The target is the growth inhibitor PemK from Actinomycetota.

Target sequence: MRGEVFELRAPRGSRGHEQSGSRYVVVVQSDQLPLSTWLVAPTSTSARAASFRPEIQIGTTTTRVLAEQTAAVDPARLGGSVGFLSRDEIRRVDAALRIVLDL

Starting binder sequence: MSEAEKAMKLLEEAAKKVNPDLPTAPVFFFEDGRYKLIQFDEKNSLIYVFTADKKGRVTVRKKSFEFLDQ

Structure prediction before any mutation:
């Protein structure tokens, strides 16, 4: 669902390494897509700040949504749902998408 | 080949001609009704937005930005 946050499943064979950057994706488009794919934007706690990288809260963690890295994924490859963005967070993500998609 | 597949292939080809070392991931945004591809050039602080039209032509917009390293 749009604005829903999912865990990203760990790649095969690399579980447990200290390369733990972002483990979450934000669903930016899902309801009306052809095919069974969703558009998601990854998050990263270590990414440099930019106007198209709004901050969101996941639990007690503040992270950045990397709107410029939005991609189509098969939702079967996502992990568990961890909640939804607030209304204000969704608005900021939408603004970021308009920048990076030249809308 | 479907219209979607043709558009995605054209976007990938156009992106490789401009930025051969950057990844390609064409997407469909229903709000715009167009297939698009975003390339992020972090080194040069540029975003490239490729858009496919219905005639199979690809346009590109190049946008500069600044990181907010505060």
């Amino acid at each position: 669902m749009r604005g829903e946050v999912f865990e990203l499943r760990a790649p095969r064979g690399s579980r447990g390494h200290e390369q733990s950057g972002s483990r979450y994706v934000v669903v930016v488009q899902s309801d009306q897509l052809p095919l069974s794919t969703w558009l998601v934007a990854p998050t990263s706690t270590s990414a440099r700040a930019a106007s198209f990288r709004p901050e969101i809260q996941i639990g007690t963690t503040t992270t950045r949504v990397l709107a410029e890295q939005t991609a189509a994924v098969d939702p079967a490859r996502l992990g568990g749902s961890v909640g939804f963005l607030s209304r204000d967070e969704i608005r900021r993500v939408d603004a970021a998408l308009r920048i990076v998609l030249d809308l | 080949m479907s219209e979607a597949e043709k558009a995605m292939k054209l976007l990938e080809e156009a992106a490789k001609k401009v930025n051969p070392d950057l990844p390609t991931a064409p997407v469909f945004f229903f709000e715009d009704g167009r297939y698009k591809l975003i390339q992020f050039d972090e080194k040069n602080s540029l975003i490239y937005v490729f858009t496919a039209d219905k005639k199979g032509r690809v346009t590109v917009r190049k946008k500069s930005f600044e990181f907010l390293d505060q």

Every structure here is a model, and every effect on binding comes from a calculation rather than a laboratory measurement.

## Design 1: positions 22 and 30

Leu22→Phe/Phe30→Glu is predicted to weaken binding relative to the starting binder, which is the first reference. Binder position 22, in a loop, has no lasting contact with the target as either residue. Phe30, on the binder's first strand, rests against target Gln29, whereas glutamate only grazes it. Replacing a broad ring with a charged group may cost useful surface, though the two mutations are not tested separately.

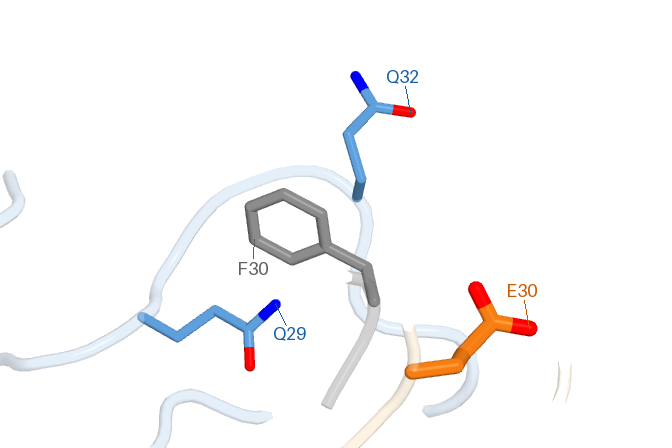
Phe30→Glu near target Gln29 and Gln32, with the old side chain in gray, the new one in orange and target residues in blue. The close-ups each come from a single predicted structure, whose polar contacts are dashed; the text follows the consensus of the predictions, so the two can differ.

## Design 2: position 30

Phe30→Met leaves predicted binding essentially unchanged. The flexible methionine gives up target Gln29 and lies against target Leu101 and Leu103, while binder Asp69 gains contact with target Arg48. One nonpolar side chain seems able to stand in for another here. With no clear gain, the reference keeps phenylalanine.

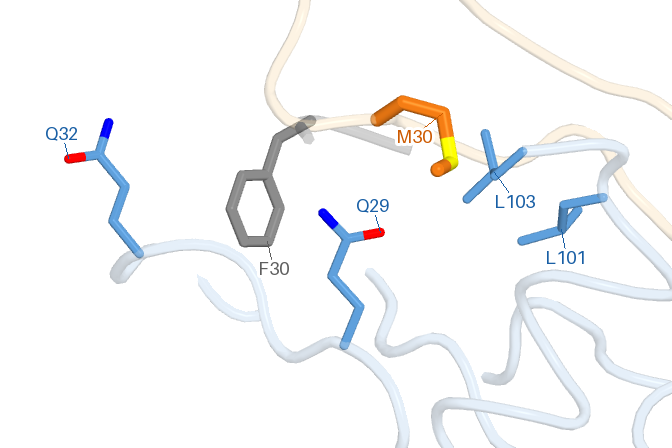
Phe30→Met with target Gln29, Gln32, Leu101 and Leu103.

## Design 3: position 26

Pro26→Ala is predicted to strengthen binding. In the loop leading into the binder's first strand, proline makes no persistent contact with the target. Alanine forms a backbone-to-backbone hydrogen bond with target Thr70 and sits against target Ala71 and Ala72. Proline lacks an amide hydrogen and restricts its own backbone angles, so removing it plausibly frees the chain to pair with the target. This design becomes the reference.

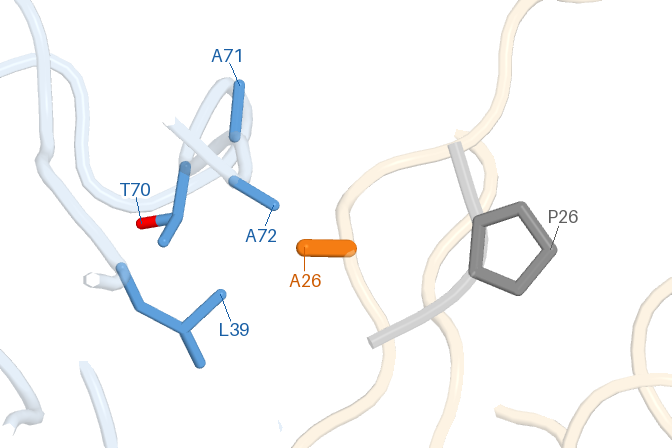
Pro26→Ala beside target Leu39, Thr70, Ala71 and Ala72.

## Design 4: position 38

With Ile38→Leu, binding is predicted to weaken. Ile38, on the binder's second strand, meets Val100 and Leu101 in a target helix. Leucine keeps both and also reaches target Glu68, and binder Ile47 picks up target Val100, so the contacts do not explain the decline. Isoleucine branches at its β-carbon, which may suit the strand or the local shape better. Ile38 stays.

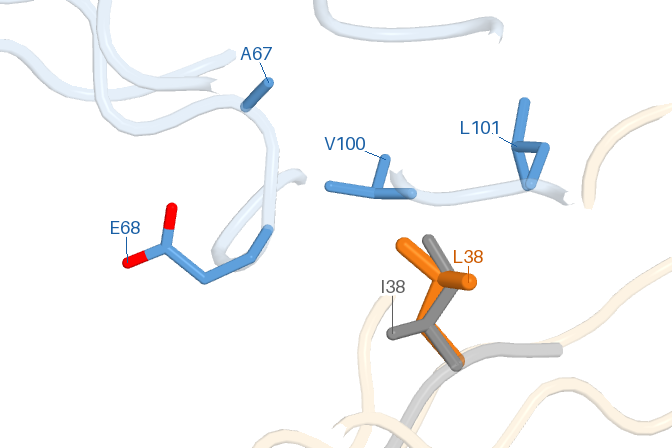
Ile38→Leu among target Ala67, Glu68, Val100 and Leu101.

## Design 5: positions 34 and 49

Arg34→Gly/Val49→Phe is predicted to weaken binding severely, and the model can no longer place the binder reliably. In the reference, Arg34 on the binder's second strand only brushes target Leu103, while Val49 on the third fits against target Leu101 and Asp102. A phenyl ring could crowd that site, and glycine could destabilize its strand. Either might be responsible, and neither is kept.

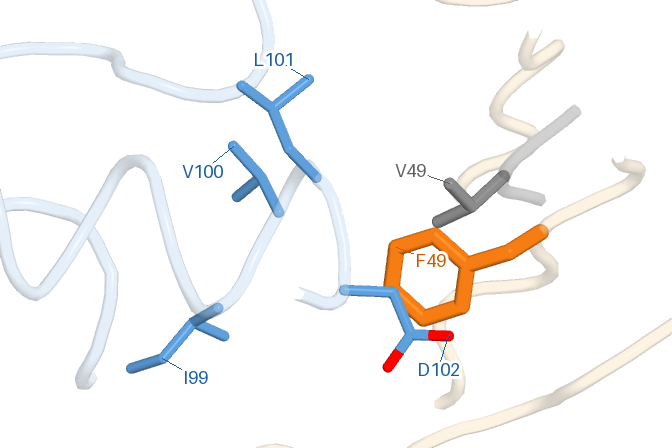
Val49→Phe beside target Ile99, Val100, Leu101 and Asp102.

## Design 6: position 42

A large predicted loss of binding follows Glu42→Gln, with no dependable arrangement of the complex. Glu42 lies in a binder loop and makes only marginal contact with target Arg48, too little to explain the result. Glutamine has nearly the same shape but no charge, so longer-range attraction to target Arg48 and Arg53 may matter. The reference retains glutamate.

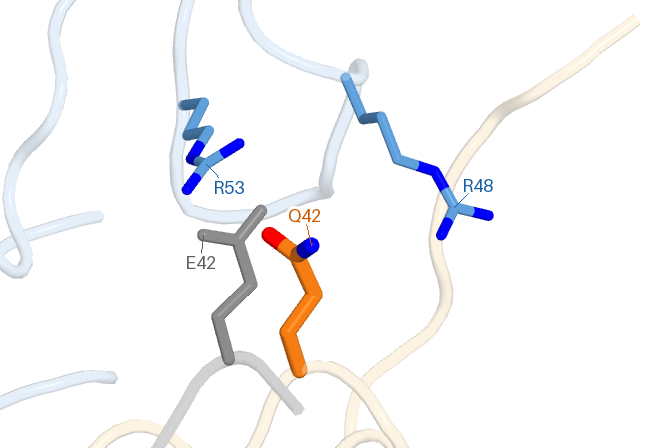
Glu42→Gln near target Arg48 and Arg53.

## Design 7: position 65

Phe65→Leu is predicted to weaken binding. Both side chains, in the binder's C-terminal loop, touch target Phe52. Around them the contacts shift: binder Ile47 leaves target Phe52 for Val100, binder Ile38 reaches target Glu68, and binder Glu42 forms a salt bridge with target Arg53. These additions do not compensate, perhaps because leucine covers the target's ring less fully than another aromatic ring does. Phe65 is retained.

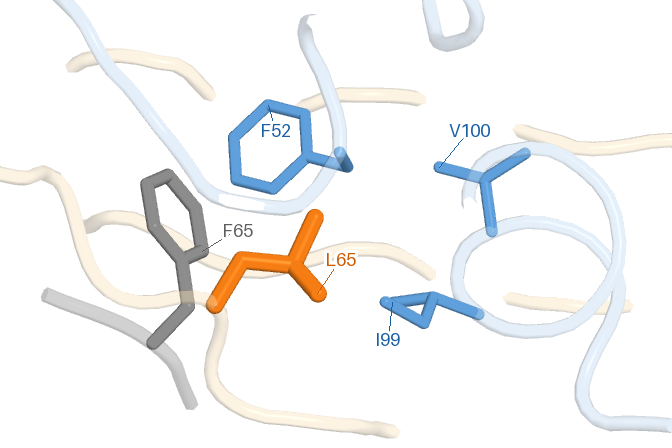
Phe65→Leu with target Phe52, Ile99 and Val100.

## Design 8: position 67

Predicted binding weakens sharply with Phe67→Asn, and the binder's placement becomes uncertain. In the reference, this loop phenylalanine lies against target Arg48. An aromatic face can cover an arginine's aliphatic stem or interact with its charged end, and a small polar amide is probably a poor substitute in either role. The mutation is dropped.

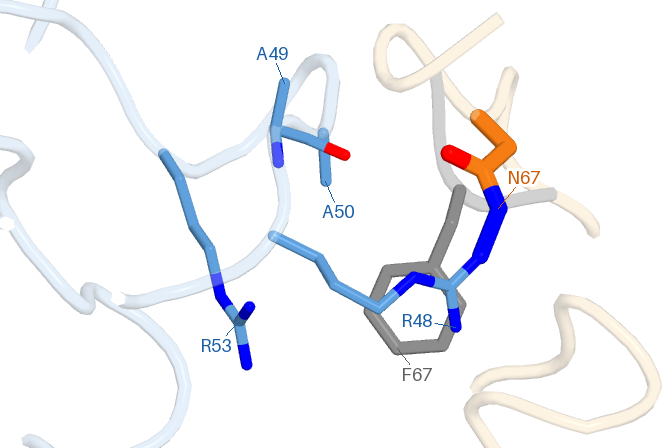
Phe67→Asn near target Arg48, Ala49, Ala50 and Arg53.

## Design 9: positions 28 and 29

Phe28→Lys/Phe29→Tyr is predicted to weaken binding greatly, leaving no trustworthy model of the complex. On the binder's first strand, Phe28 normally nestles among target Leu39, Thr70, Leu97 and Leu101. Its neighbor Phe29 touches target Leu33 and hydrogen-bonds through its backbone to target Gln29. Tyrosine could in principle preserve that bond, whereas lysine brings a charge to a mostly nonpolar site. Lysine is thus the likelier cause, although the pair cannot prove it. Both phenylalanines stay.

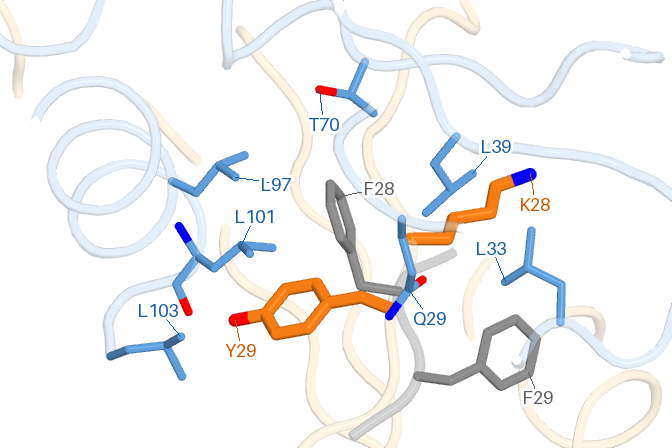
Phe28→Lys/Phe29→Tyr laid onto the earlier design's pose, with target Gln29, Leu33, Leu39, Thr70, Leu97 and Leu101.

## Design 10: positions 38 and 64

For Ile38→Asn/Ser64→Lys, the prediction is much weaker binding, with no well-defined docking position. Ser64, on the binder's fourth strand, has no regular partner on the target, while Ile38 covers target Val100 and Leu101. Those hydrocarbon side chains cannot satisfy asparagine's hydrogen-bonding groups, which may explain the loss, though Lys64 could contribute. The reference is unchanged.

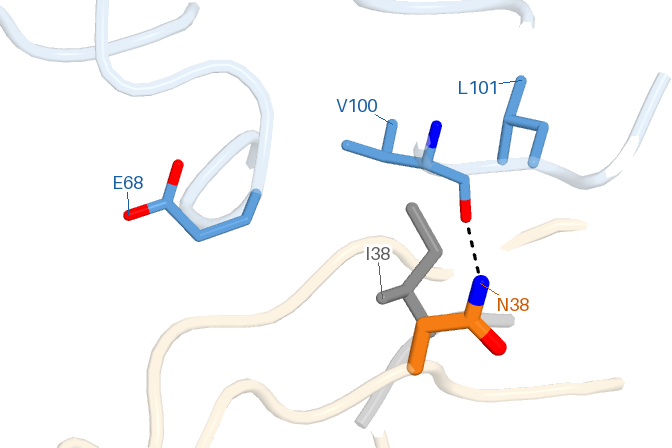
Ile38→Asn beside target Glu68, Val100 and Leu101.

## Design 11: positions 25 and 63

Ala25→Ser/Lys63→Ile is predicted to strengthen binding substantially. Binder loop position 25 only skims target Glu68 and Thr70, before and after. On the binder's fourth strand, Lys63 hydrogen-bonds to the backbone of target Ile99 and forms a salt bridge with target Asp102; isoleucine gives up these bonds and scarcely reaches either residue. Binder Ile38 gains contact with target Glu68.

These changes do not readily account for so large a gain. Isoleucine may stabilize the strand, and binder Arg61 still pairs with target Asp102, perhaps making the lysine dispensable. Neither mutation can be credited alone, and both enter the new reference.

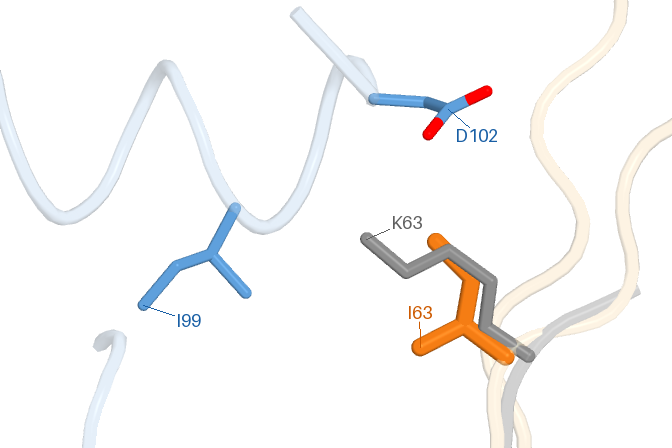
Lys63→Ile near target Ile99 and Asp102.

## Design 12: positions 38 and 65

Ile38→Leu/Phe65→Glu is predicted to weaken binding markedly. Binder Leu38 has the same target partners as isoleucine, but Glu65 loses hold of target Phe52. Further along the binder, Phe67 leaves target Arg48 and Leu68 loses its backbone hydrogen bond to target Ala49. Binder Phe28 also parts from target Leu97, although Phe30 gains target Leu101. Leu38 alone cost less in design 4, suggesting that glutamate adds to the damage by loosening the C-terminal loop. Neither mutation is adopted.

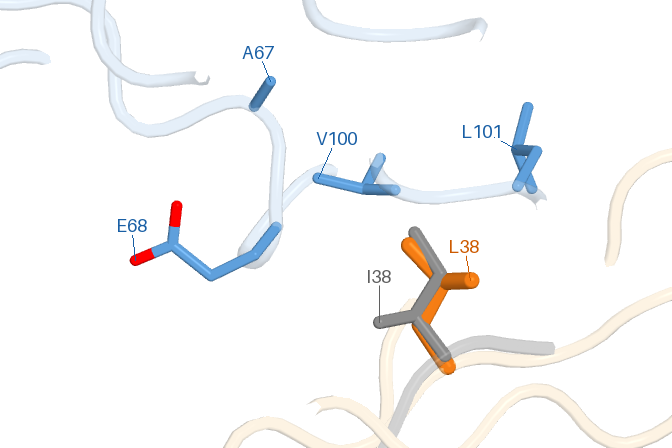
Ile38→Leu with target Ala67, Glu68, Val100 and Leu101.

## Design 13: positions 25 and 27

Binding is predicted to be far weaker with Ser25→Thr/Val27→Tyr. Both binder loop positions remain at the fringe of the interface, 25 near target Glu68 and Thr70, and 27 near target Leu39. Elsewhere, binder Phe28 loses target Leu97 and binder Lys36 loses target Leu103, while binder Ile47 gains target Val100. Extra bulk on either side of binder Ala26 may shift how the first strand sits, but the share of each mutation is unknown. Ser25 and Val27 remain.

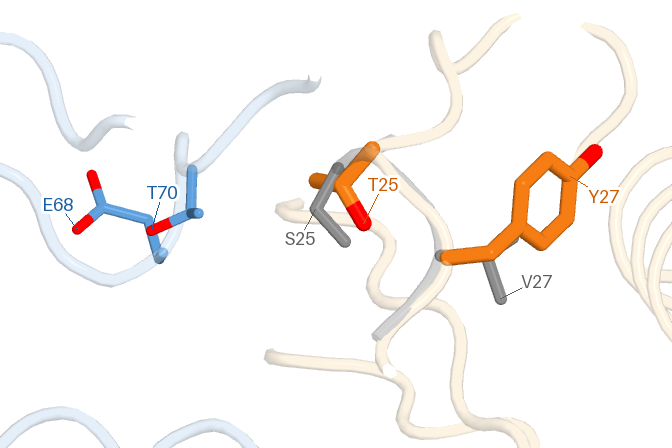
Ser25→Thr/Val27→Tyr with target Glu68 and Thr70.

## Design 14: positions 30 and 65

Phe30→Leu/Phe65→Leu is predicted to weaken binding. Each leucine keeps the contact its phenylalanine makes in the reference, 30 with target Leu103 and 65 with target Phe52. However, binder Phe40 and Ile47 both withdraw from target Phe52, as binder Phe67 moves toward it and target Ala50. As in design 7, leucine at 65 accompanies a reshuffle around the target's ring, so it may suffice to explain the decline. The reference stands.

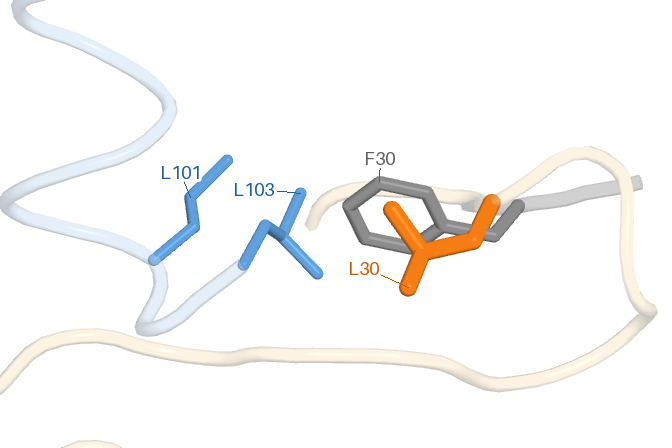
Phe30→Leu beside target Leu101 and Leu103.

## Design 15: positions 27 and 68

Val27→Asn/Leu68→Gly is predicted to weaken binding drastically, and no binding geometry emerges with confidence. In the reference, binder Val27 hardly contacts target Leu39. Binder Leu68 rests against Ala49 and Ala50 in a target loop and makes a backbone hydrogen bond with Ala49. Glycine would remove the side-chain contact and make that backbone more mobile, but the asparagine could equally be at fault. Both mutations are discarded.

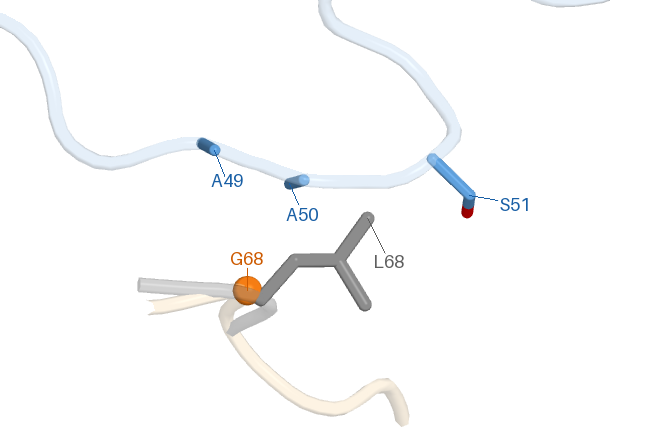
Leu68→Gly near target Ala49, Ala50 and Ser51.

## Design 16: positions 61 and 68

The calculation predicts weaker binding for Arg61→Tyr/Leu68→Val. Binder Val68 preserves the backbone bond to target Ala49 and the contacts with target Ala49 and Ala50. On the binder's fourth strand, Tyr61 still touches target Asp102 but cannot form arginine's salt bridge, and binder Ile38 loses target Glu68. With Lys63 already gone, leaving the aspartate without a charged partner is a plausible cause, though valine's smaller size may also count. Arg61 and Leu68 are kept.

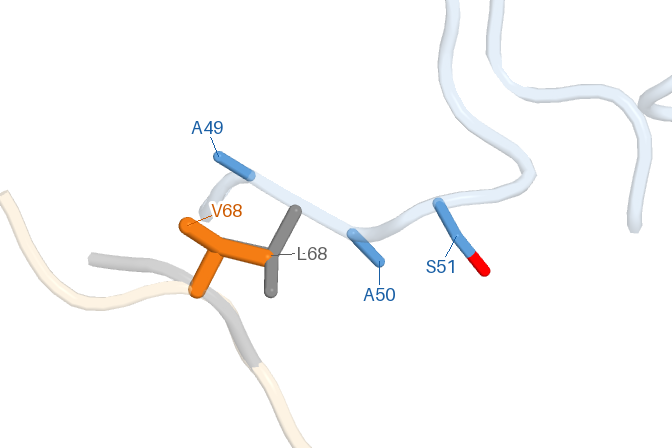
Leu68→Val with target Ala49, Ala50 and Ser51.

## Design 17: positions 28 and 65

Phe28→Arg/Phe65→Leu brings a steep predicted weakening of binding. Binder Leu65 still meets target Phe52, but Arg28 keeps none of phenylalanine's contacts with target Leu39, Thr70, Leu97 and Leu101. Binder Ala26 also loses its backbone bond to target Thr70 and its contacts with target Ala71 and Ala72, while binder Ser25 and Val27 settle against target Gln69 and Leu39. Leu65 alone was less costly in design 7, so this result, like design 9, suggests that the site around position 28 rejects a positive charge. The pair is not carried forward.

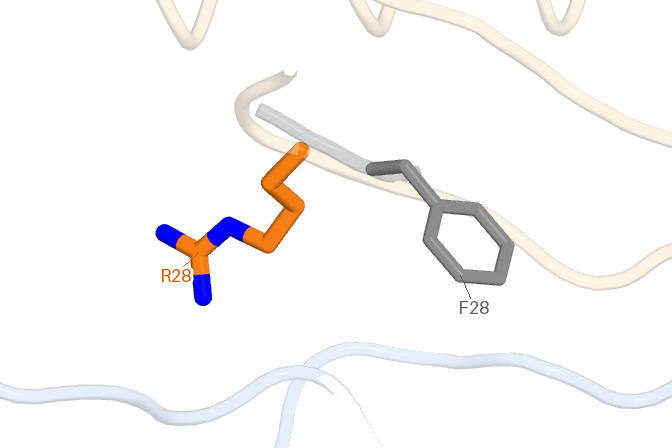
Phe28→Arg, with the old binder laid onto the new pose and no target residue close enough to be drawn.

## Design 18: position 27

On its own, Val27→Asn is predicted to weaken binding greatly. Either residue only glances off target Leu39, and the sole new contact is between binder Ile47 and target Val100, so the contacts offer no explanation. A compact, β-branched valine may hold the binder's backbone in shape between Ala26 and Phe28 better than asparagine or tyrosine can. The result also means that the loss in design 15 cannot be assigned to glycine. Val27 stays.

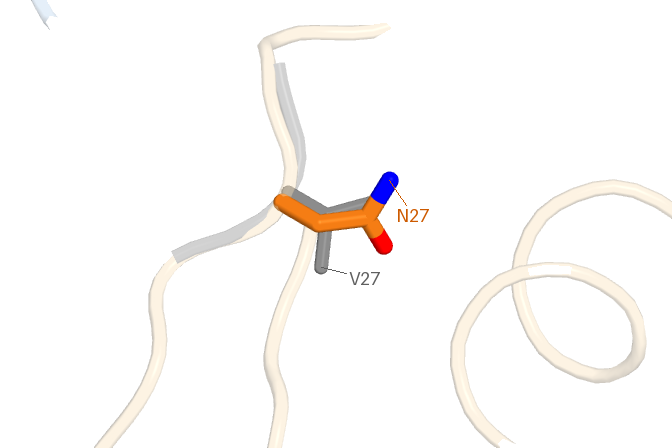
Val27→Asn, with no target residue near enough to be shown.

## The resulting binder

The best design overall is design 11, which carries Ala25→Ser/Pro26→Ala/Lys63→Ile. It is predicted to bind far more strongly than the starting binder, and its interface is modelled with confidence.

Final binder sequence: MSEAEKAMKLLEEAAKKVNPDLPTSAVFFFEDGRYKLIQFDEKNSLIYVFTADKKGRVTVRKISFEFLDQ

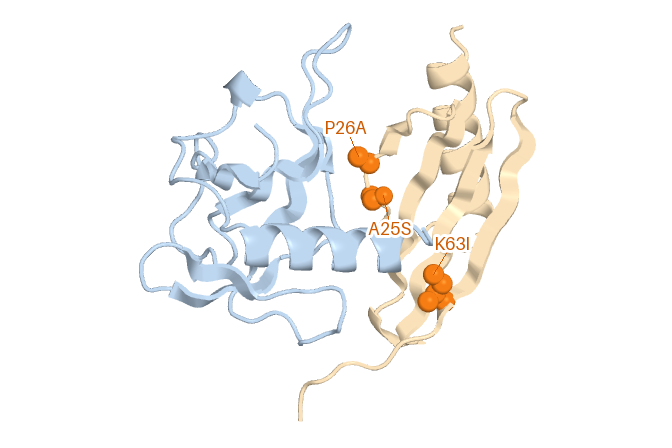
The whole final complex, with the target in pale blue, the binder in pale orange and the side chains that differ from the start as orange spheres.

## What PemK asks of a binder

The predictions favor a largely nonpolar binder surface held in register by backbone hydrogen bonds. Binder Phe28 occupies the site formed by target Leu39, Thr70, Leu97 and Leu101. Branched Ile38 and Val49 lie over the target's Val100 to Asp102 stretch, and Phe30, replaceable by methionine in the starting binder, meets target Leu103. Binder Phe40, Ile47 and Phe65 surround target Phe52, with an aromatic ring preferred at 65 and also at 67, against target Arg48.

Backbone bonds join binder Ala26 to target Thr70, binder Phe29 to target Gln29 and binder Leu68 to target Ala49, while binder Lys36 bonds to the backbone of target Leu101. The favored charges are binder Arg61 opposite target Asp102, and binder Asp69 and Glu42 near target Arg48. Ser25 and Ile63 are favored as a pair, despite the salt bridge this sacrifices.

The predictions argue against proline at binder position 26, leucine at 38 or 65, and charged or small polar residues in place of the nonpolar anchors at 28, 38, 65 and 67, although several of those were tested only in pairs. They also favor keeping Val27 and Glu42, whose slight contact with the target understates their computed importance.